Biochemist: The target is a bacterial PIN domain nuclease from a toxin-antitoxin system, and the binder is a nanobody.

Target sequence: MRLLLDTHVLLWWLDGDTRLTGEATEAIATAELAVVSAASCWEIGIKQAIGKLSGPADVEAEIADNGFTPLSISAGHALAAARLPDHHRDPFDRMLIAQGIAEGLTVVTRDPRFAEYGVPLLTT

Starting nanobody: EVQLVESGGGLVQAGESLRLSCAASGSISKISVMGWYRQPPGKQREGVAAILSNGKEFYAESVKGRFAISKANAKNTVYLQMNSLRPEDTAVYYCKVRVRGGPYWGQGTQVTVSS

Predicted starting complex, target first:
Amino acid sequence: MRLLLDTHVLLWWLDGDTRLTGEATEAIATAELAVVSAASCWEIGIKQAIGKLSGPADVEAEIADNGFTPLSISAGHALAAARLPDHHRDPFDRMLIAQGIAEGLTVVTRDPRFAEYGVPLLTT
Amino acid sequence: EVQLVESGGGLVQAGESLRLSCAASGSISKISVMGWYRQPPGKQREGVAAILSNGKEFYAESVKGRFAISKANAKNTVYLQMNSLRPEDTAVYYCKVRVRGGPYWGQGTQVTVSS
Repeated sequence: MRLLLDTHVLLWWLDGDTRLTGEATEAIATAELAVVSAASCWEIGIKQAIGKLSGPADVEAEIADNGFTPLSISAGHALAAARLPDHHRDPFDRMLIAQGIAEGLTVVTRDPRFAEYGVPLLTT
Repeated sequence: EVQLVESGGGLVQAGESLRLSCAASGSISKISVMGWYRQPPGKQREGVAAILSNGKEFYAESVKGRFAISKANAKNTVYLQMNSLRPEDTAVYYCKVRVRGGPYWGQGTQVTVSS
């Protein structure tokens, strides 16, 4: 499978958190490609700056160390995210949805609202 | 740069066993996942088994109870013990590691199981 990890899934993977289901953990471990968006790095950085997340000290190093593929945000991604229907308002999640569609990736998430956009999902 | 060398493939009869090995060499600082994949004739490559750095193991449903993954951390080597082989296990088997700067893939080793 070719996966795009949402921000919480990435953090749960890094922490060994049991909120990441056995099925999702297996999918990530056996995926041909596991992608982490710059949008998730941005969200983590914001939450750390405002004290809502203690998370990894160096998220870029953790992405590299785990053999995940970083994904930049293109102008096309940004415009697609902005033009999504108003089912979900979180700009980081909208970016992940837009990137999942544009790049042909299956999004790994616990958030059922992603399903409203028709992006391929692996629910955790 | 990481290089992967697979060995242990071959032709066997149904019900027999094989052990695959894959040694990783080069600039290896941390391996987060080691795994085995296979590509059956005319089909897409699929995951077979994986082992995490903490030792947790995962198996495709079709191989659970028959295949066992293991690793030798000191040698950066992953193994796949394949028991009770079936003709549908016929495929090119690949190892893959996830490390800094990767993932990296092996070149593959053929496993053929005759009935």

Where is the site?

Structural biologist: It spans helix and loop residues of the target, including Trp13, much of Leu20 to Ala34, and much of Ala61 to Phe68. Numbering runs sequentially along each chain, not by an antibody scheme. Every structure and outcome here comes from computation, with no laboratory measurement behind it.

Biochemist: Each candidate is compared with the template, the best design so far. What does P103I do in CDR3?

Structural biologist: The starting nanobody has no reliable placement on the target, so Pro103 has no assignable contacts. The candidate ranks worse. Its placement is also uncertain, leaving no structural explanation.

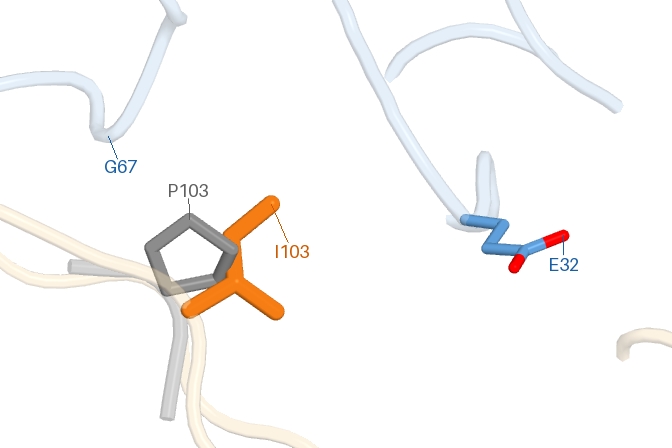
P103I, with the old side chain in gray, the new one in orange, and target Glu32 and Gly67 in blue. Throughout, dashed lines are the polar contacts of just the one model drawn; the text goes by what most predictions agree on, which may be fewer bonds.

Biochemist: What about R100K, in the same loop?

Structural biologist: The partners of Arg100 are likewise unknown. This is a predicted loss. Lysine keeps the positive charge, but without a dependable pose I cannot say why it differs.

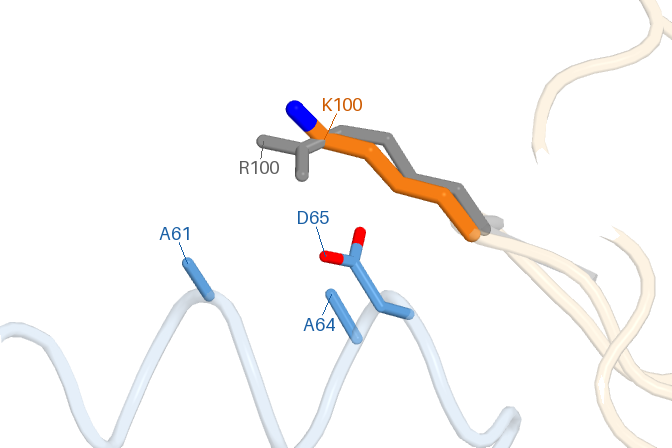
R100K with target Ala61, Ala64 and Asp65.

Biochemist: And a hydrophobic residue there, R100I?

Structural biologist: Against the same unplaced Arg100, predicted binding is reduced. The complex remains unresolved, and the starting sequence stays the template.

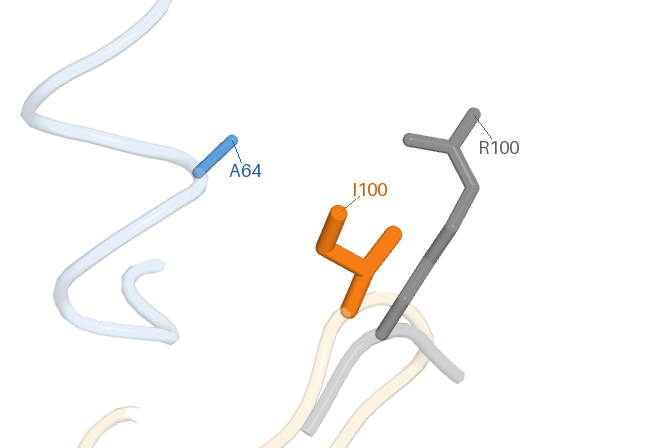
R100I with target Ala64, the old binder superimposed on the new pose.

Biochemist: How does K96L, also in CDR3, fare?

Structural biologist: Lys96 has no contacts I can trust. The substitution gives a predicted gain and enters the template. The nanobody now has a defined pose, with Leu96 against target Thr30. Leucine probably suits the threonine's methyl group, whereas burying a lysine charge would be costly.

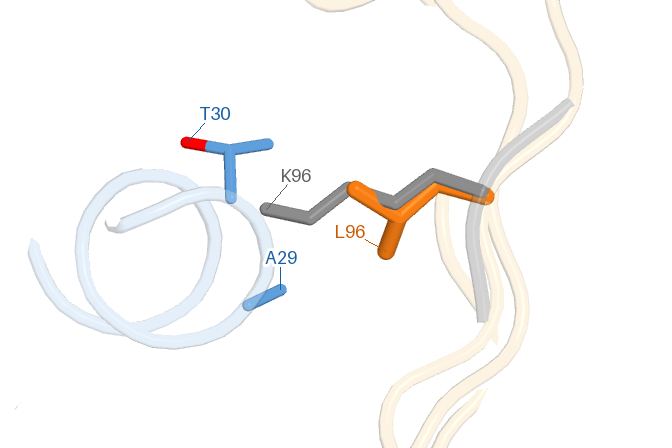
K96L with target Ala29 and Thr30, the old binder superimposed on the new pose.

Biochemist: What does P103F do on that template?

Structural biologist: Pro103 only grazes target Ala29 and Ala31. Phenylalanine is predicted to weaken binding greatly. The pose becomes unreliable, perhaps because the loop needs proline's rigidity or compactness, which would also fit the isoleucine result.

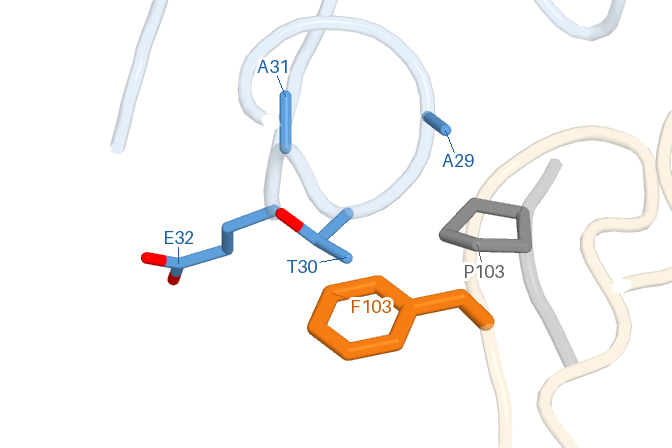
P103F with target Ala29, Thr30, Ala31 and Glu32.

Biochemist: And F58V, in CDR2?

Structural biologist: Phe58 rests against target Gly22 and Thr25. This candidate ranks far better and becomes the template. Val58 contacts target Thr25 and Glu26, and its smaller size may let the nanobody settle differently against that helix. Some contacts disappear despite the gain: binder Tyr37 with target Thr30, binder Arg98 with target Asn66, and a backbone hydrogen bond between binder Val99 and target Gly67.

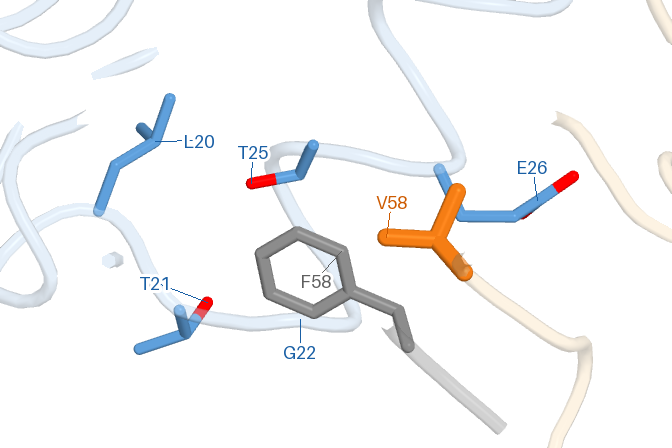
F58V with target Gly22, Thr25 and Glu26.

Biochemist: What happens with R98L, in CDR3?

Structural biologist: Arg98 hydrogen-bonds to the target backbone at Ile28, Ala29, Ala31 and Gly67. The predicted loss is large, and the nanobody can no longer be placed with confidence. Leucine's side chain cannot donate hydrogen bonds to backbone carbonyls, so it probably removes an anchor.

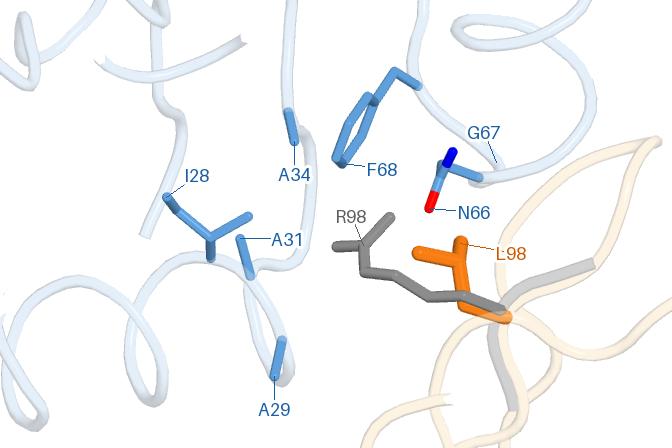
R98L superimposed on the earlier pose, with target Ile28, Ala29, Ala31 and Gly67.

Biochemist: Suppose position 96 returns to lysine, L96K?

Structural biologist: Leu96 lies against target Thr30. Reverting it sharply reduces predicted binding. No dependable pose remains, suggesting that the nonpolar contact still matters with Val58 present.

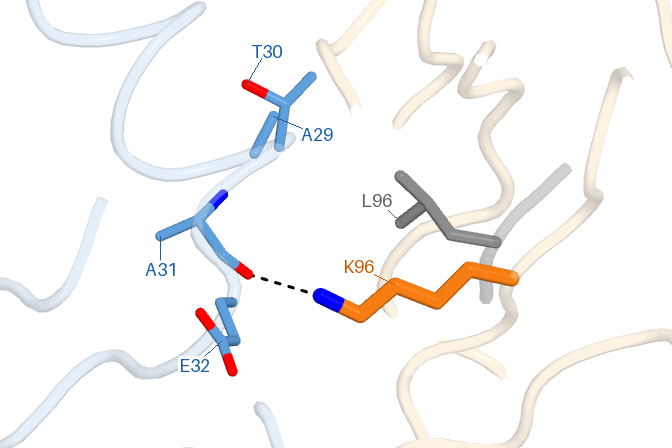
L96K with target Ala29, Thr30, Ala31 and Glu32.

Biochemist: What about S32A, in CDR1?

Structural biologist: Ser32 touches target Asn66 and hydrogen-bonds to it. Predicted binding is improved, so alanine is carried forward. Ala32 keeps the packing without the hydrogen bond. Possibly that bond does not repay the cost of taking the serine hydroxyl out of water.

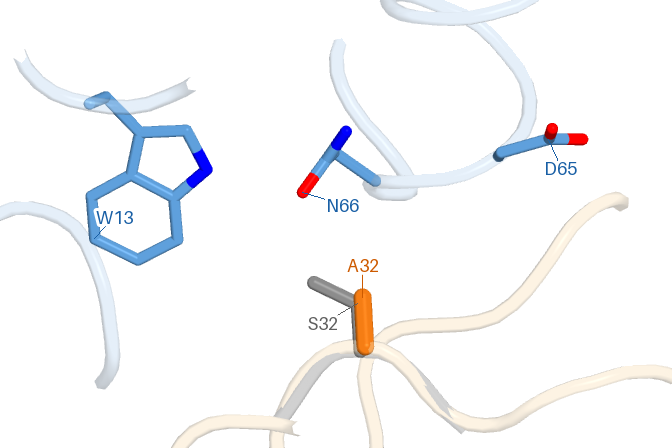
S32A with target Trp13, Asp65 and Asn66.

Biochemist: How does R100S compare with this template?

Structural biologist: Arg100 now leans on target Ala64 and forms a salt bridge with target Asp65. With serine, predicted binding is essentially unchanged, and the template stands. Ser100 only brushes those residues, and binder Trp105 loses its contact with target Glu32. The salt bridge seems dispensable, perhaps because water competes for both charges.

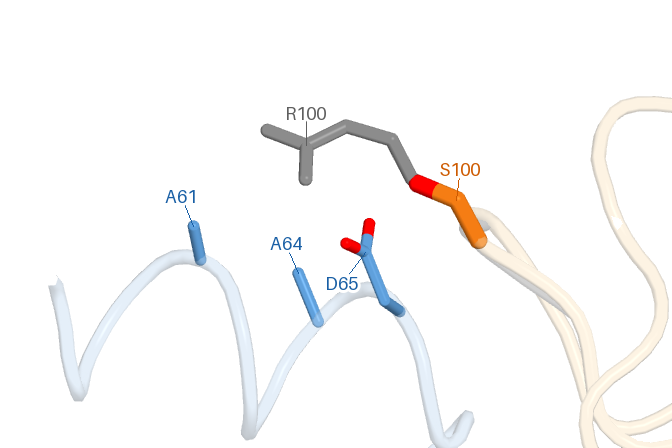
R100S with target Ala61, Ala64 and Asp65.

Biochemist: And L52V, in CDR2?

Structural biologist: Leu52 contacts target Trp13 and Thr25. The candidate ranks about level, so leucine stays. Val52 keeps only the tryptophan contact, which suggests that this hydrophobic pairing is the more important of the two.

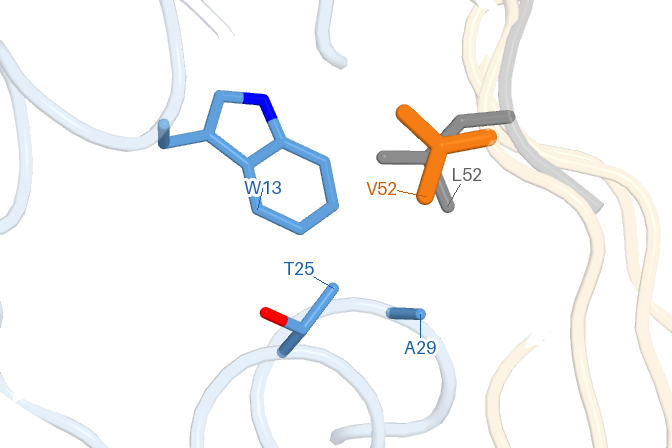
L52V with target Trp13, Thr25 and Ala29.

Biochemist: What does V33I do in CDR1?

Structural biologist: Val33 nestles against target Trp13 and Ala29. Isoleucine brings a large predicted loss. It touches the same residues, but binder Val48 loses its backbone hydrogen bond to target Glu26, binder Leu52 leaves target Thr25, and binder Pro103 leaves target Gly67. The extra carbon may overfill a tight space and shift the nanobody.

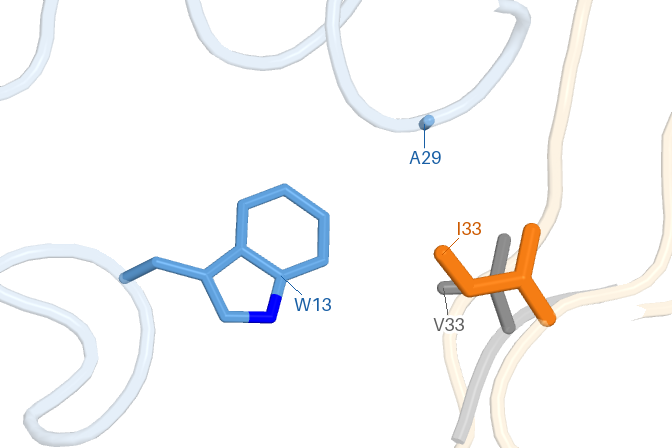
V33I with target Trp13 and Ala29.

Biochemist: What about a polar residue at position 52, L52Q?

Structural biologist: Again, Leu52 spans target Trp13 and Thr25. Glutamine is predicted to weaken binding. It keeps only the tryptophan contact, and the bond from binder Val48 to target Glu26 goes. Since valine gives up the threonine without penalty, the likelier cause is a polar amide against the aromatic ring.

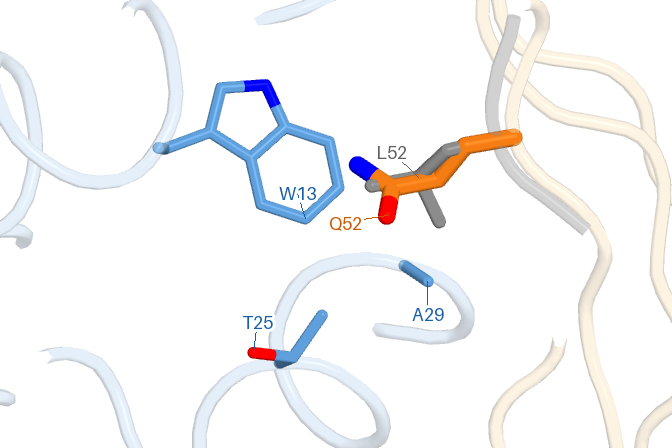
L52Q with target Trp13, Thr25 and Ala29.

Biochemist: And V58H?

Structural biologist: Val58 sits against target Thr25 and Glu26. This candidate ranks far worse. His58 retains only the threonine, and binder Leu52 loses it, although binder Arg98 gains contact with target Phe68. Both histidine and phenylalanine trail valine, so a ring probably fits poorly against this helix.

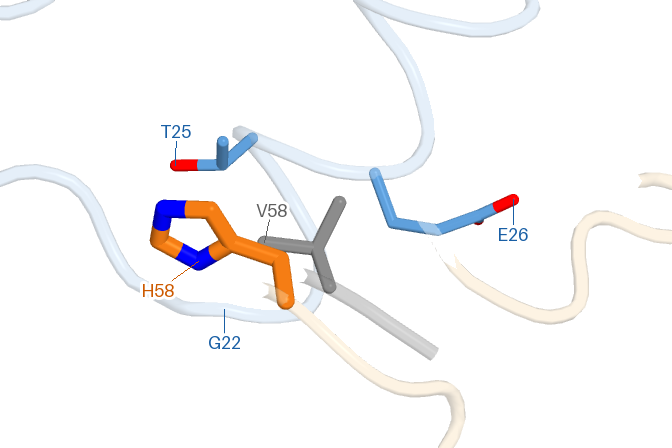
V58H with target Gly22, Thr25 and Glu26.

Biochemist: How does R98K fare?

Structural biologist: Arg98 bonds to the backbone of target Ile28, Ala29, Ala31 and Gly67. There is little predicted change, and arginine remains in the template. Lys98 keeps those bonds except the one to Gly67 and also presses against target Ala29, while binder Pro103 parts from target Gly67. Taken with the leucine result, this suggests that a positively charged hydrogen-bond donor is what counts.

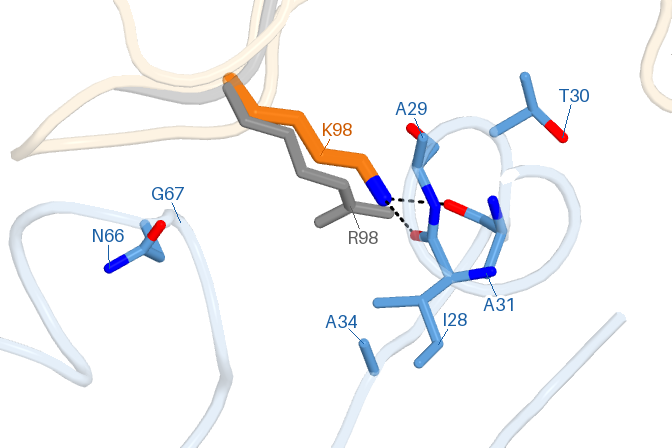
R98K with target Ile28, Ala29, Ala31 and Gly67.

Biochemist: What happens with R100L?

Structural biologist: Arg100 meets target Ala64 and pairs with target Asp65. Leucine is predicted to weaken binding severely, and the pose becomes uncertain. Losing the salt bridge is not a sufficient explanation, because serine is tolerated. A hydrophobic side chain may be unwelcome beside the aspartate, which fits isoleucine too, though the earlier loss with lysine remains unexplained.

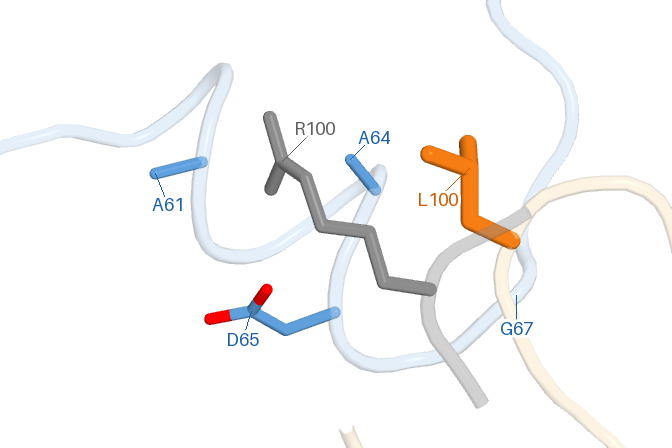
R100L with target Ala61, Ala64, Asp65 and Gly67.

Biochemist: And L96P?

Structural biologist: Leu96 supplies the contact with target Thr30. The result is a large predicted loss, with no trustworthy placement. Proline lacks leucine's reach and may also distort the backbone at the base of CDR3.

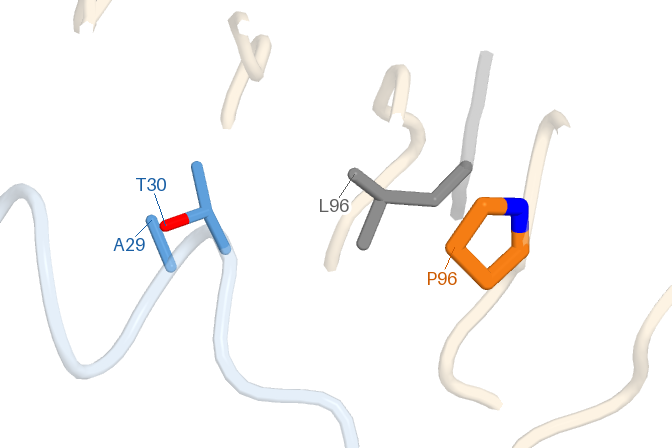
L96P with target Ala29 and Thr30.

Biochemist: What does K56L do in CDR2?

Structural biologist: Lys56 only skims target Leu20 and Thr25. Predicted binding is about the same, and the substitution is not kept. Leu56 makes a glancing contact with target Thr25, as expected of a peripheral position. Binder Val48 loses its bond to target Glu26 and binder Pro103 its contact with target Gly67, so neither appears essential.

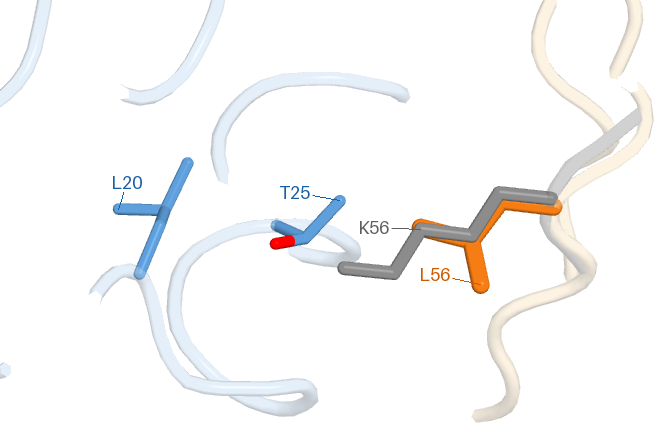
K56L with target Leu20 and Thr25.

Biochemist: Which design comes out best overall?

Structural biologist: The one carrying S32A/F58V/K96L. It ranks far better than the start, and its interface is predicted with confidence.

Final sequence: EVQLVESGGGLVQAGESLRLSCAASGSISKIAVMGWYRQPPGKQREGVAAILSNGKEVYAESVKGRFAISKANAKNTVYLQMNSLRPEDTAVYYCLVRVRGGPYWGQGTQVTVSS

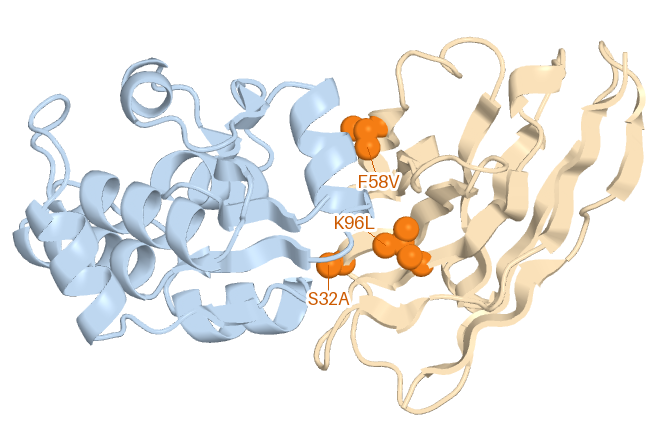
The final complex, with the target in pale blue, the binder in pale orange, and the S32A/F58V/K96L side chains as orange spheres.

Biochemist: So what does this target want from a binder?

Structural biologist: The predictions favor closely fitted aliphatic side chains around a charged anchor. That means Leu96 against target Thr30, Val58 against target Thr25 and Glu26, Val33 against target Trp13 and Ala29, and leucine or valine at position 52 beside the same tryptophan. The anchor is arginine or lysine at position 98, donating hydrogen bonds to the target backbone. Alanine is preferred to serine at position 32, next to target Asn66, and proline is the best residue tried at 103.

Position 100 accepts arginine or serine, and position 56 lysine or leucine. In the nanobody framework, Arg45 hydrogen-bonds to the backbone of target Thr30, and both Arg45 and Trp105 touch target Glu32, but no candidate substitutes them.

The predictions argue against rings at binder position 58, extra bulk at 33, glutamine at 52, lysine or proline at 96, removing the donor at 98, and large hydrophobic residues at 100 or 103.